Side-chain swaps in a nanobody against a gammaproteobacterial phosphoesterase

The surface covered by the binder lay across helical segments, a strand and neighbouring loops of a phosphoesterase from Gammaproteobacteria, where acidic side chains bordered a largely nonpolar patch. The binder was a nanobody (VHH) of 121 residues. All structures and binding effects described here were predicted by a model, and none was measured experimentally.

Target sequence: MKVGVISDTHGLLRPEAIAALQGCAQIIHAGDIGSQDIVEQLTAIAPLHIVRGNNDMDADWATPIADHLRFDIDGWQVLLVHDIADVPALVDDNVKLVVTGHSHKPLIDWRGDTLYLNPGSAGRRRFKLPVTLAILEMNSDAIEPSLVQLVD

Starting binder sequence: EVQLVESGGGVVQPGGSLRLSCAASGFTLSTFGSYWYRQAAGIERELIARINFDGSTSYVDSVKGRFTISRDNSENTMYLQMNSLRAEDTGLYYCAKLYLDLRTGLLALIWGQGTLVTVSS

The predicted pose of the binder on its target:
Amino acid sequence: MKVGVISDTHGLLRPEAIAALQGCAQIIHAGDIGSQDIVEQLTAIAPLHIVRGNNDMDADWATPIADHLRFDIDGWQVLLVHDIADVPALVDDNVKLVVTGHSHKPLIDWRGDTLYLNPGSAGRRRFKLPVTLAILEMNSDAIEPSLVQLVD
Amino acid sequence: EVQLVESGGGVVQPGGSLRLSCAASGFTLSTFGSYWYRQAAGIERELIARINFDGSTSYVDSVKGRFTISRDNSENTMYLQMNSLRAEDTGLYYCAKLYLDLRTGLLALIWGQGTLVTVSS
């Protein structure tokens, strides 16, 4: 199954991101969403696992959204947290995917059998950082992550 | 048990009015967006009206000025007031709601069953 992973939109959902997310069975947003319209646009594409980032805390519409989530996709236990600094140094052995955002720096990092993924920022470009999201190809046997550059 | 139930559809002449209702149970309408969609025969379901968490509204151009979405949080019900109805407004009308399942953290649209509106002379 195809899973979209997006973060740090900061109020901008680019047409390139919408196009890249077509056909996803689920979407994960790792926080710093920036507006309720983005939540609505993403759920129009696919069901959405979502957490708040530090810039969402004062938004009334974001009040029901959790700060941390642990859930299952296709048999894979996922920990979703906006800031990697809030992830314990030793995660539960059952967690196979850790998704974070915040840094705007894309990361695909296998630590043992656990994938640490930051999709980068899909919002406005900051400094020399790329504007990206991630796509996961998932089945019961494997996760294949890839980064998608949204703009040059 | 989370549910949306539409009512108020029927047969009306061109230029007439109808008011659709969407009653929510098992959750409240006050979080996230709420929507009206319509589906004419042979066409994909189309978003026609939205009411946001803060009460702000938006409409597709073909209904702007004729249709009004509203919400009554005390009755846990939203409405679509349809005025100046045209033959092209004929179709199934669905209410929809963004719903957050707290057990899984999954946010998705839930749908009513639809109510039929027929505009004919």
């Amino acid at each position: 199954m195809k899973v979209g992973v997006i973060s740090d939109t900061h109020g901008l959902l680019r047409p390139e991101a919408i196009a890249a997310l077509q056909g996803c069975a689920q979407i994960i947003h790792a926080g710093d969403i920036g507006s309720q319209d983005i939540v609505e646009q993403l759920t129009a594409i696919a069901p959405l696992h979502i957490v708040r980032g530090n810039n969402d805390m004062d938004a009334d519409w974001a009040t029901p959204i959790a700060d941390h989530l642990r859930f299952d996709i296709d048999g894979w236990q996922v920990l979703l947290v906006h800031d990697i600094a809030d992830v314990p140094a030793l995660v539960d052995d059952n967690v196979k995917l850790v998704v974070t955002g915040h840094s705007h720096k894309p990361l695909i990092d296998w630590r043992g059998d656990t994938l640490y993924l930051n999709p980068g920022s899909a919002g406005r470009r900051r400094f020399k950082l790329p504007v990206t999201l991630a796509i996961l190809e998932m089945n019961s046997d494997a996760i294949e992550p890839s980064l998608v550059q949204l703009v040059d | 048990e989370v549910q949306l139930v539409e009512s108020g559809g029927g047969v009306v002449q061109p230029g007439g009015s109808l008011r659709l209702s969407c009653a929510a149970s098992g959750f409240t309408l006050s979080t996230f967006g709420s929507y009206w969609y319509r589906q004419a025969a042979g066409i994909e379901r189309e978003l026609i009206a939205r009411i946001n968490f803060d009460g702000s509204t938006s409409y597709v151009d073909s209904v702007k000025g004729r249709f009004t979405i509203s919400r009554d949080n005390s009755e846990n019900t939203m409405y679509l007031q349809m005025n100046s109805l045209r033959a092209e407004d004929t179709g199934l009308y669905y209410c929809a709601k963004l719903y957050l399942d707290l057990r899984t953290g999954l946010l998705a649209l839930i749908w009513g069953q639809g109510t039929l509106v027929t505009v004919s002379s």

Residues were numbered sequentially along each chain, without an antibody numbering scheme. In the starting complex, the binder's CDR1 and CDR2 met the target's helical residues Asp37, Glu40, Asp60 and Trp61 and its loop residues Pro64 and Ile65. CDR3 lay over target Val39, Glu40, Thr43, Pro64 and the stretch from Pro47 into the strand at Leu48 and His49. Each mutant was made from the running best and compared with it.

1. N52I was worth a look, because it improved predicted binding to the target. In CDR2, Asn52 had only grazed target Glu40, and Ile52 made similarly faint contact with Gln36 and Glu40. Contacts this light did not explain the gain. The swap was carried forward.

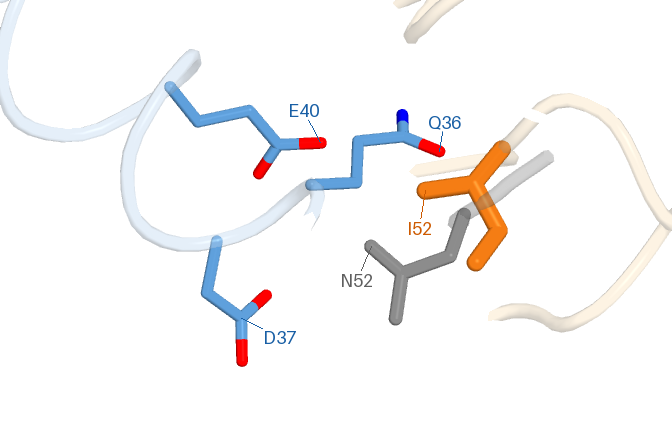
N52I beside target Gln36, Asp37 and Glu40, with the old side chain in gray, the new one in orange and target residues in blue. Only one of the repeated predictions is pictured each time, with dashes for its possible hydrogen bonds; only those that persist from model to model count as bonds in the text.

2. L98R was flagged by the model as probably far looser than the running best. Leu98 in CDR3 had rested against Glu40 and Thr43 on a target helix, whereas the arginine mutant could not be placed reliably. Despite the nearby glutamate, the site presumably had no room for a long, charged side chain. Leu98 was kept.

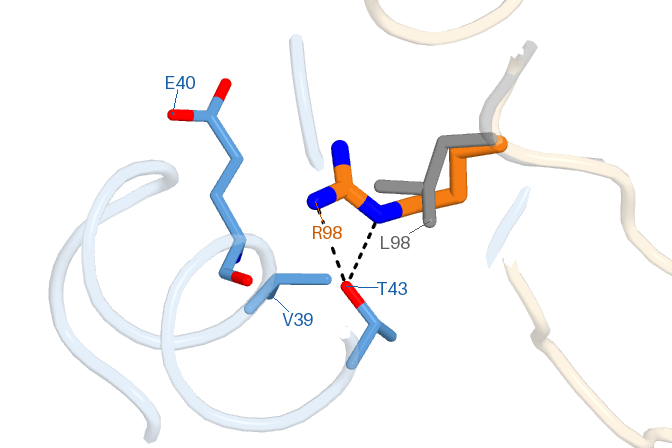
L98R with target Val39, Glu40 and Thr43.

3. The L106P mutant showed sharply reduced predicted binding. Leu106 in CDR3 had lain along target Pro47, Leu48 and His49, and no dependable complex emerged with proline. Proline may have both removed that packing and distorted the backbone beside binder Leu107, which hydrogen-bonded to the target strand. The swap was dropped.

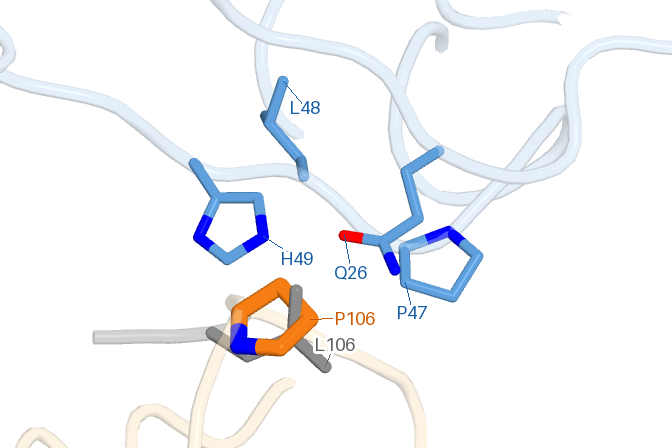
L106P with target Pro47, Leu48 and His49.

4. In this model, L107M appeared to leave the binder better at binding the target. Leu107 in CDR3 had contacted target Val39, Thr43 and Leu48, while Met107 kept only the Val39 packing and the backbone-to-backbone hydrogen bond with Leu48. Elsewhere, binder Phe32 gained contact with target Trp61, and binder Phe53 and Ala108 lost target Gln36 and Pro47, respectively. The flexible methionine may have let the interface settle differently, although the contacts gave no clear reason. The mutant became the running best.

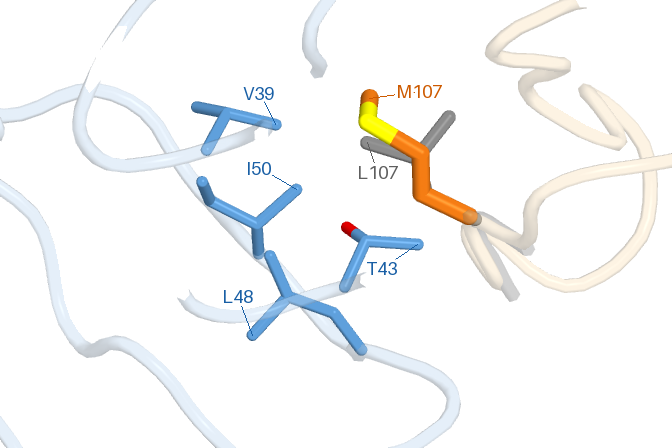
L107M with target Val39, Thr43, Leu48 and Ile50.

5. Carrying F32Y, the binder was expected to attach much less firmly. Phe32 in CDR1 had nestled among target Gln36, Trp61, Pro64 and Ile65, with a backbone hydrogen bond to Gln36. Tyr32 retained only Pro64 and Ile65, suggesting that the added hydroxyl fitted poorly in this mostly nonpolar site and shifted the ring. Phe32 stayed.

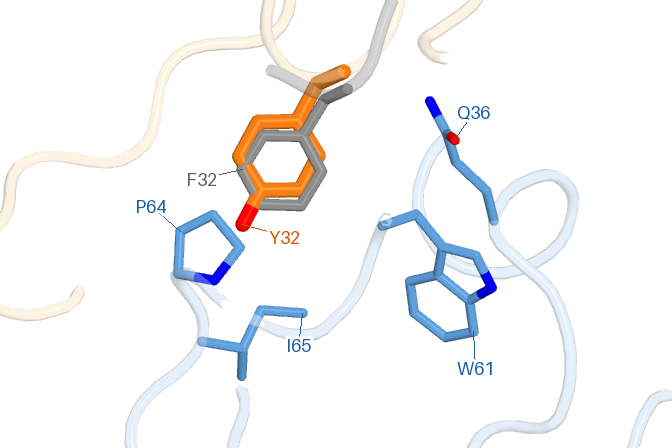
F32Y with target Gln36, Trp61, Pro64 and Ile65.

6. Swapped into the running best, F53I severely impaired modelled binding. Phe53 in CDR2 had leaned on target Asp60 and Trp61. Ile53 reached only Trp61, and binder Phe32 lost its packing against target Gln36. A short, branched side chain was probably a poor substitute for a flat ring against the tryptophan. The swap was not retained.

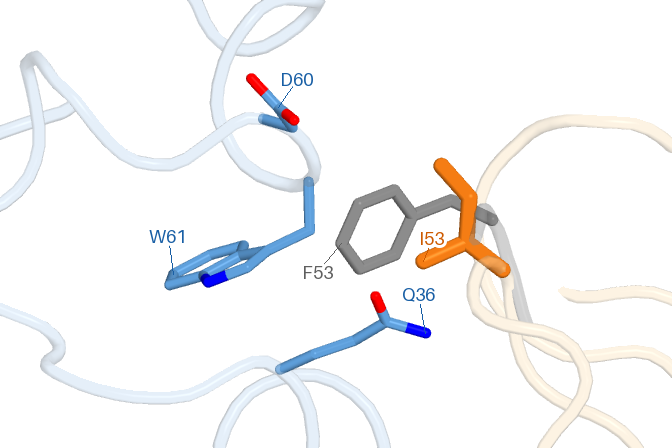
F53I with target Gln36, Asp60 and Trp61.

7. F53K was of note, because it greatly weakened predicted binding. Lys53 lay against target Asp60 and formed a salt bridge with it, but gave up Trp61. Binder Phe32 also lost target Trp61 and Gln36, including the hydrogen bond, while binder Arg50 and Met107 gained packing with target Glu40 and Thr43, respectively. The charge pair apparently could not replace the aromatic packing around Trp61. The running best was unchanged.

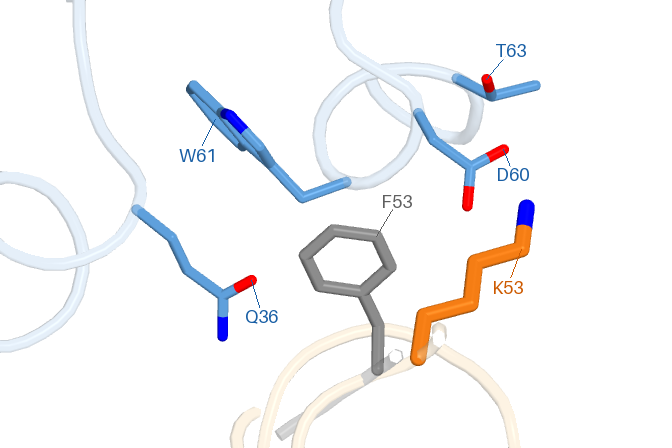
F53K with target Gln36, Asp60, Trp61 and Thr63.

8. The model flagged F32W as probably much looser than the running best. Trp32 kept the packing partners of phenylalanine and added target Val39, and binder Phe53 gained target Gln36. However, the backbone hydrogen bond between binder position 32 and Gln36 disappeared. The larger ring may have crowded the site, so that more contact did not mean a better fit. Phe32 was retained.

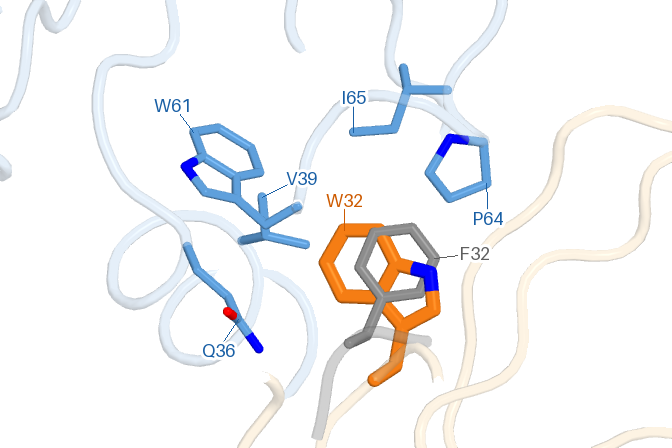
F32W with target Gln36, Val39, Trp61, Pro64 and Ile65.

9. The F53Y/M107L mutant showed essentially unchanged predicted binding. Like phenylalanine, Tyr53 contacted target Asp60 and Trp61, and Leu107 recovered packing with target Thr43 and Leu48. Binder Ala108 regained target Pro47, while binder Phe32 lost Trp61. Because leucine had earlier ranked below methionine, the tie suggested that tyrosine offset the reversal. The pair was not carried forward.

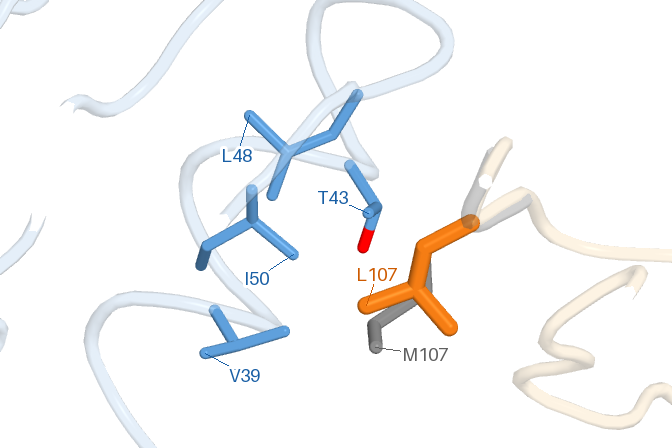
M107L with target Val39, Thr43, Leu48 and Ile50.

10. In this model, F53Y/A108T appeared to make the binder better at binding the target. Tyr53 stayed against target Trp61 but no longer against Asp60. In CDR3, Ala108 had merely brushed target Thr43, whereas Thr108 sat against Pro47, and binder Met107 added packing with target Thr43 and Leu48. A closer seating of CDR3 may have contributed, but the gain could not be assigned to either swap alone. Both entered the running best.

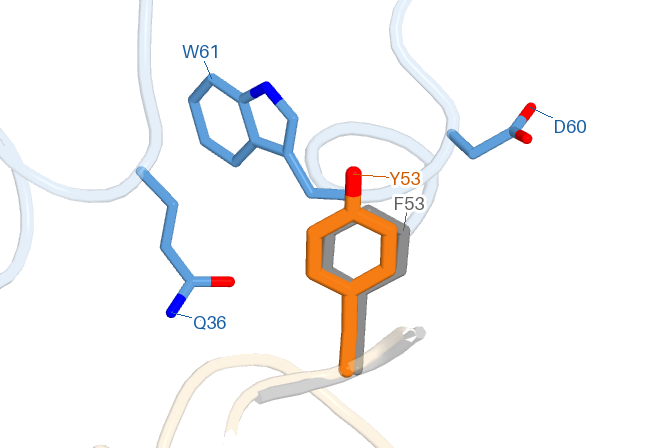
F53Y with target Gln36, Asp60 and Trp61.

11. With Y35L/G105A, the binder was predicted to hold the target far less firmly. In CDR1, Leu35 still touched target Glu40 but lacked the hydrogen bond that tyrosine had made to it. In CDR3, Gly105 had only skimmed the target strands, while Ala105 met target Leu69 and made a backbone hydrogen bond with His49. Binder Phe32 lost target Gln36 and Trp61, and binder Leu100 lost target Pro64. Binder Arg50 and Tyr53 gained packing with target Glu40 and Asp60, respectively, but binder Asp54 approached the like-charged Asp60. The missing bond to Glu40 was one plausible cause, though the swaps were not tested separately. Neither was kept.

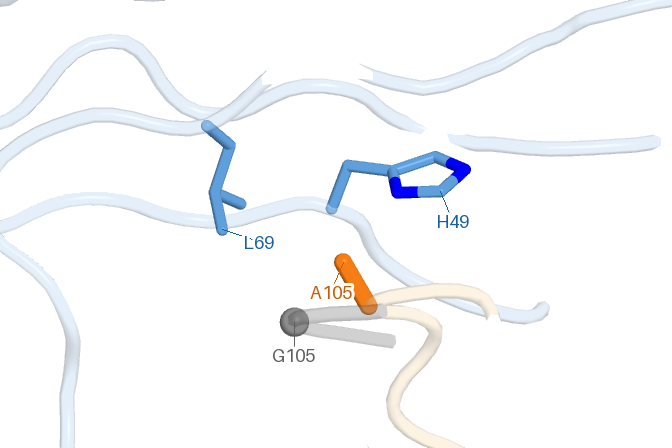
G105A with target Leu69 and His49.

12. Introduced into the running best, G33I strongly impaired computed binding. Gly33 in CDR1 had made only marginal contact with target Gln36 and Glu40. Ile33 pressed against both, and the adjacent binder Phe32 lost its packing with Gln36. The added bulk probably wedged the loop away from the target helix. Gly33 remained.

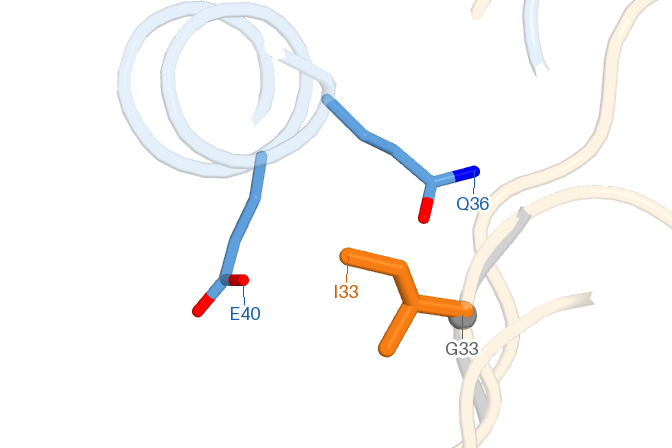
G33I with target Gln36 and Glu40.

13. G33L/M107W merited a look, because it greatly reduced predicted binding. Binder Gly33 had sat close to target Gln36 and Glu40, and binder Met107 against target Val39, Thr43 and Leu48, but the mutant yielded no trustworthy bound arrangement. Both swaps added bulk. Crowding at position 33 would agree with the G33I result, although the share due to tryptophan was unknown. Both were discarded.

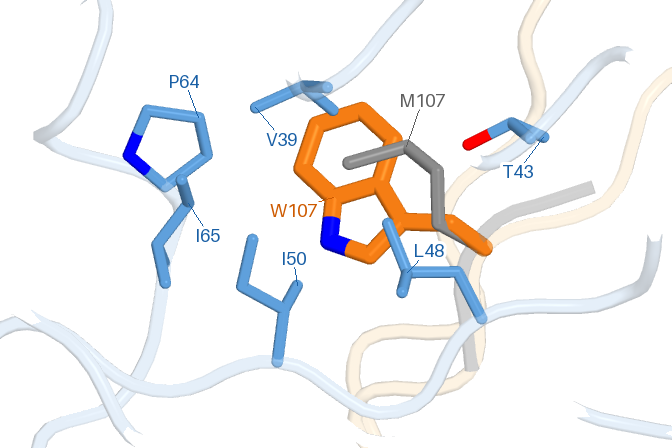
M107W with target Val39, Thr43, Leu48, Ile50, Pro64 and Ile65.

14. R50N/Y53F was flagged in the predictions as probably far looser than the running best. Arg50 in CDR2 had formed salt bridges with target Asp37 and Glu40, whereas the short, neutral Asn50 scarcely reached Glu40. Phe53 kept the contact with target Trp61, although binder Phe32 lost it. Since phenylalanine had served at position 53 in earlier designs, the lost salt bridges were the likelier cause, but R50N was not tested alone. The running best stood.

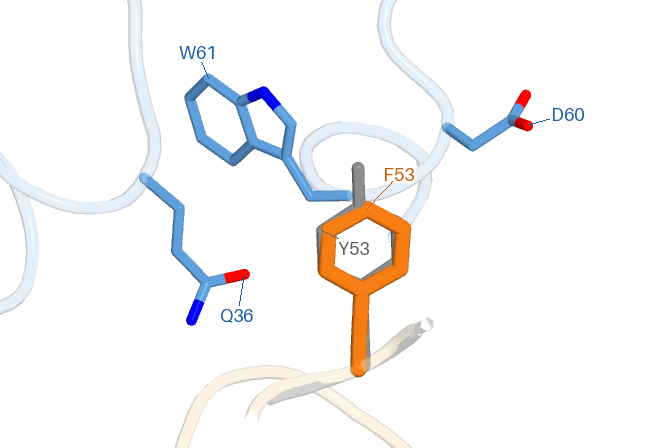
Y53F with target Gln36, Asp60 and Trp61.

15. The L106Y/T108D mutant showed reduced binding in the model. Tyr106 kept target Pro47 and His49 but lost Leu48, and Asp108 contacted Pro47 as threonine had. Between them, binder Met107 exchanged its packing with target Thr43 and Leu48 for Ile50, while binder Tyr53 regained target Asp60. Either the bulkier ring or a new negative charge near this acidic target could have unsettled CDR3. Neither swap was adopted.

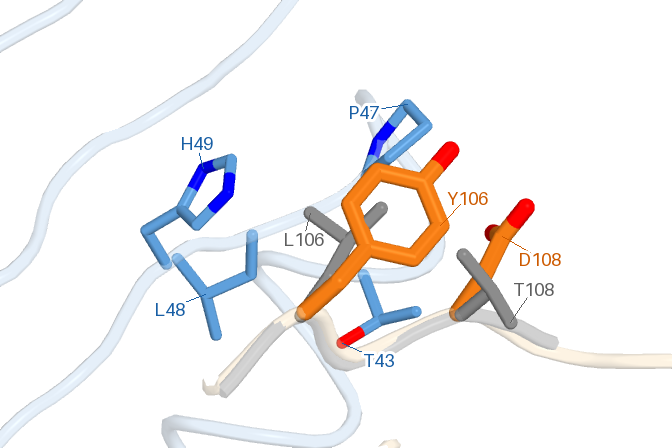
L106Y/T108D with target Thr43, Pro47, Leu48 and His49.

16. In this model, Y53R appeared to leave the binder much worse at binding the target. Arg53 traded the tyrosine's contact with target Trp61 for a salt bridge to Asp60, and binder Phe32 lost Trp61 too. This echoed the lysine mutant and supported the inference that a ring against Trp61 mattered more than pairing with Asp60. Tyr53 was kept.

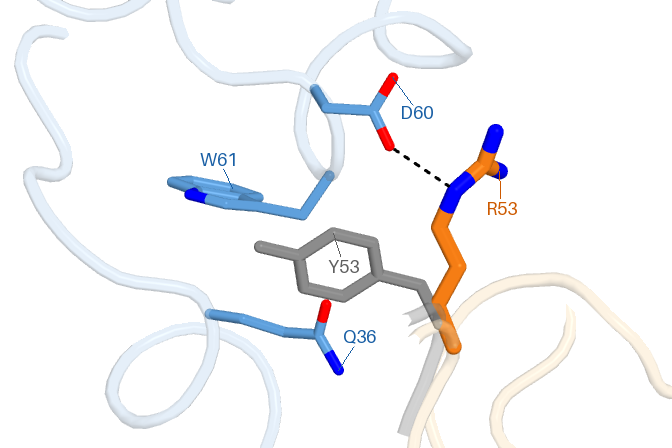
Y53R with target Gln36, Asp60 and Trp61.

17. Carrying L98Y, the binder was expected to attach far less firmly. Leu98 had fitted against target Val39, Glu40 and Thr43, and the model found no convincing placement for the tyrosine mutant. Together with L98R, this suggested a snug site that excluded larger, more polar side chains. Leu98 stayed.

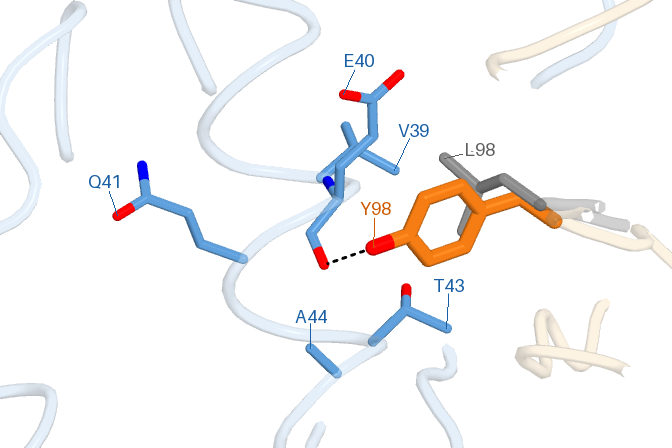
L98Y with target Val39, Glu40, Gln41, Thr43 and Ala44.

The best design overall was mutant 10, which carried N52I/F53Y/L107M/A108T relative to the start. Its predicted binding ranked far above that of the starting design, and its interface was modelled with confidence.

Final binder sequence: EVQLVESGGGVVQPGGSLRLSCAASGFTLSTFGSYWYRQAAGIERELIARIIYDGSTSYVDSVKGRFTISRDNSENTMYLQMNSLRAEDTGLYYCAKLYLDLRTGLMTLIWGQGTLVTVSS

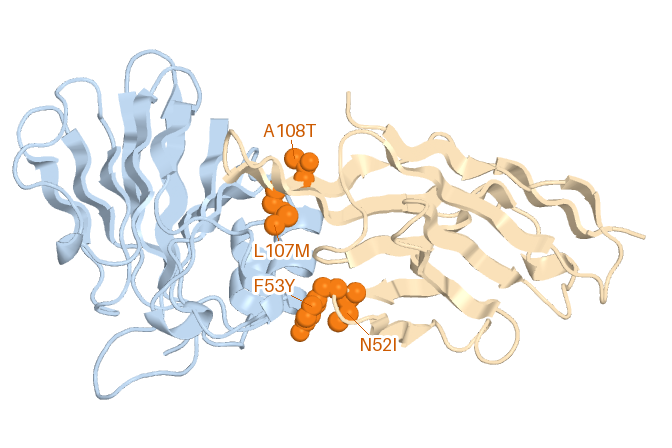
The whole final complex, with the target in pale blue, the binder in pale orange and the side chains that differ from the start as orange spheres.

Against this target, the predictions favored a binder with aromatic rings around target Trp61. Binder position 32 did best with phenylalanine, which also reached target Gln36, Pro64 and Ile65, and position 53 with tyrosine or phenylalanine. At the acidic helix, the favored designs kept binder Arg50 paired with target Asp37 and Glu40, and binder Tyr35 hydrogen-bonded to Glu40, although both were changed only in double mutants. Nearby in the binder, the model preferred glycine at 33, isoleucine at 52 and leucine at 98. Along the target's Pro47 to His49 stretch, it favored binder Leu106 and Met107, with the backbone hydrogen bond to target Leu48 intact. Binder Thr108 completed that contact, but was assessed only alongside other swaps.

The predictions argued against enlarging binder positions 32, 33 or 98, placing proline at 106, or replacing the ring at 53 with a branched or positively charged side chain, even when that created a salt bridge to target Asp60.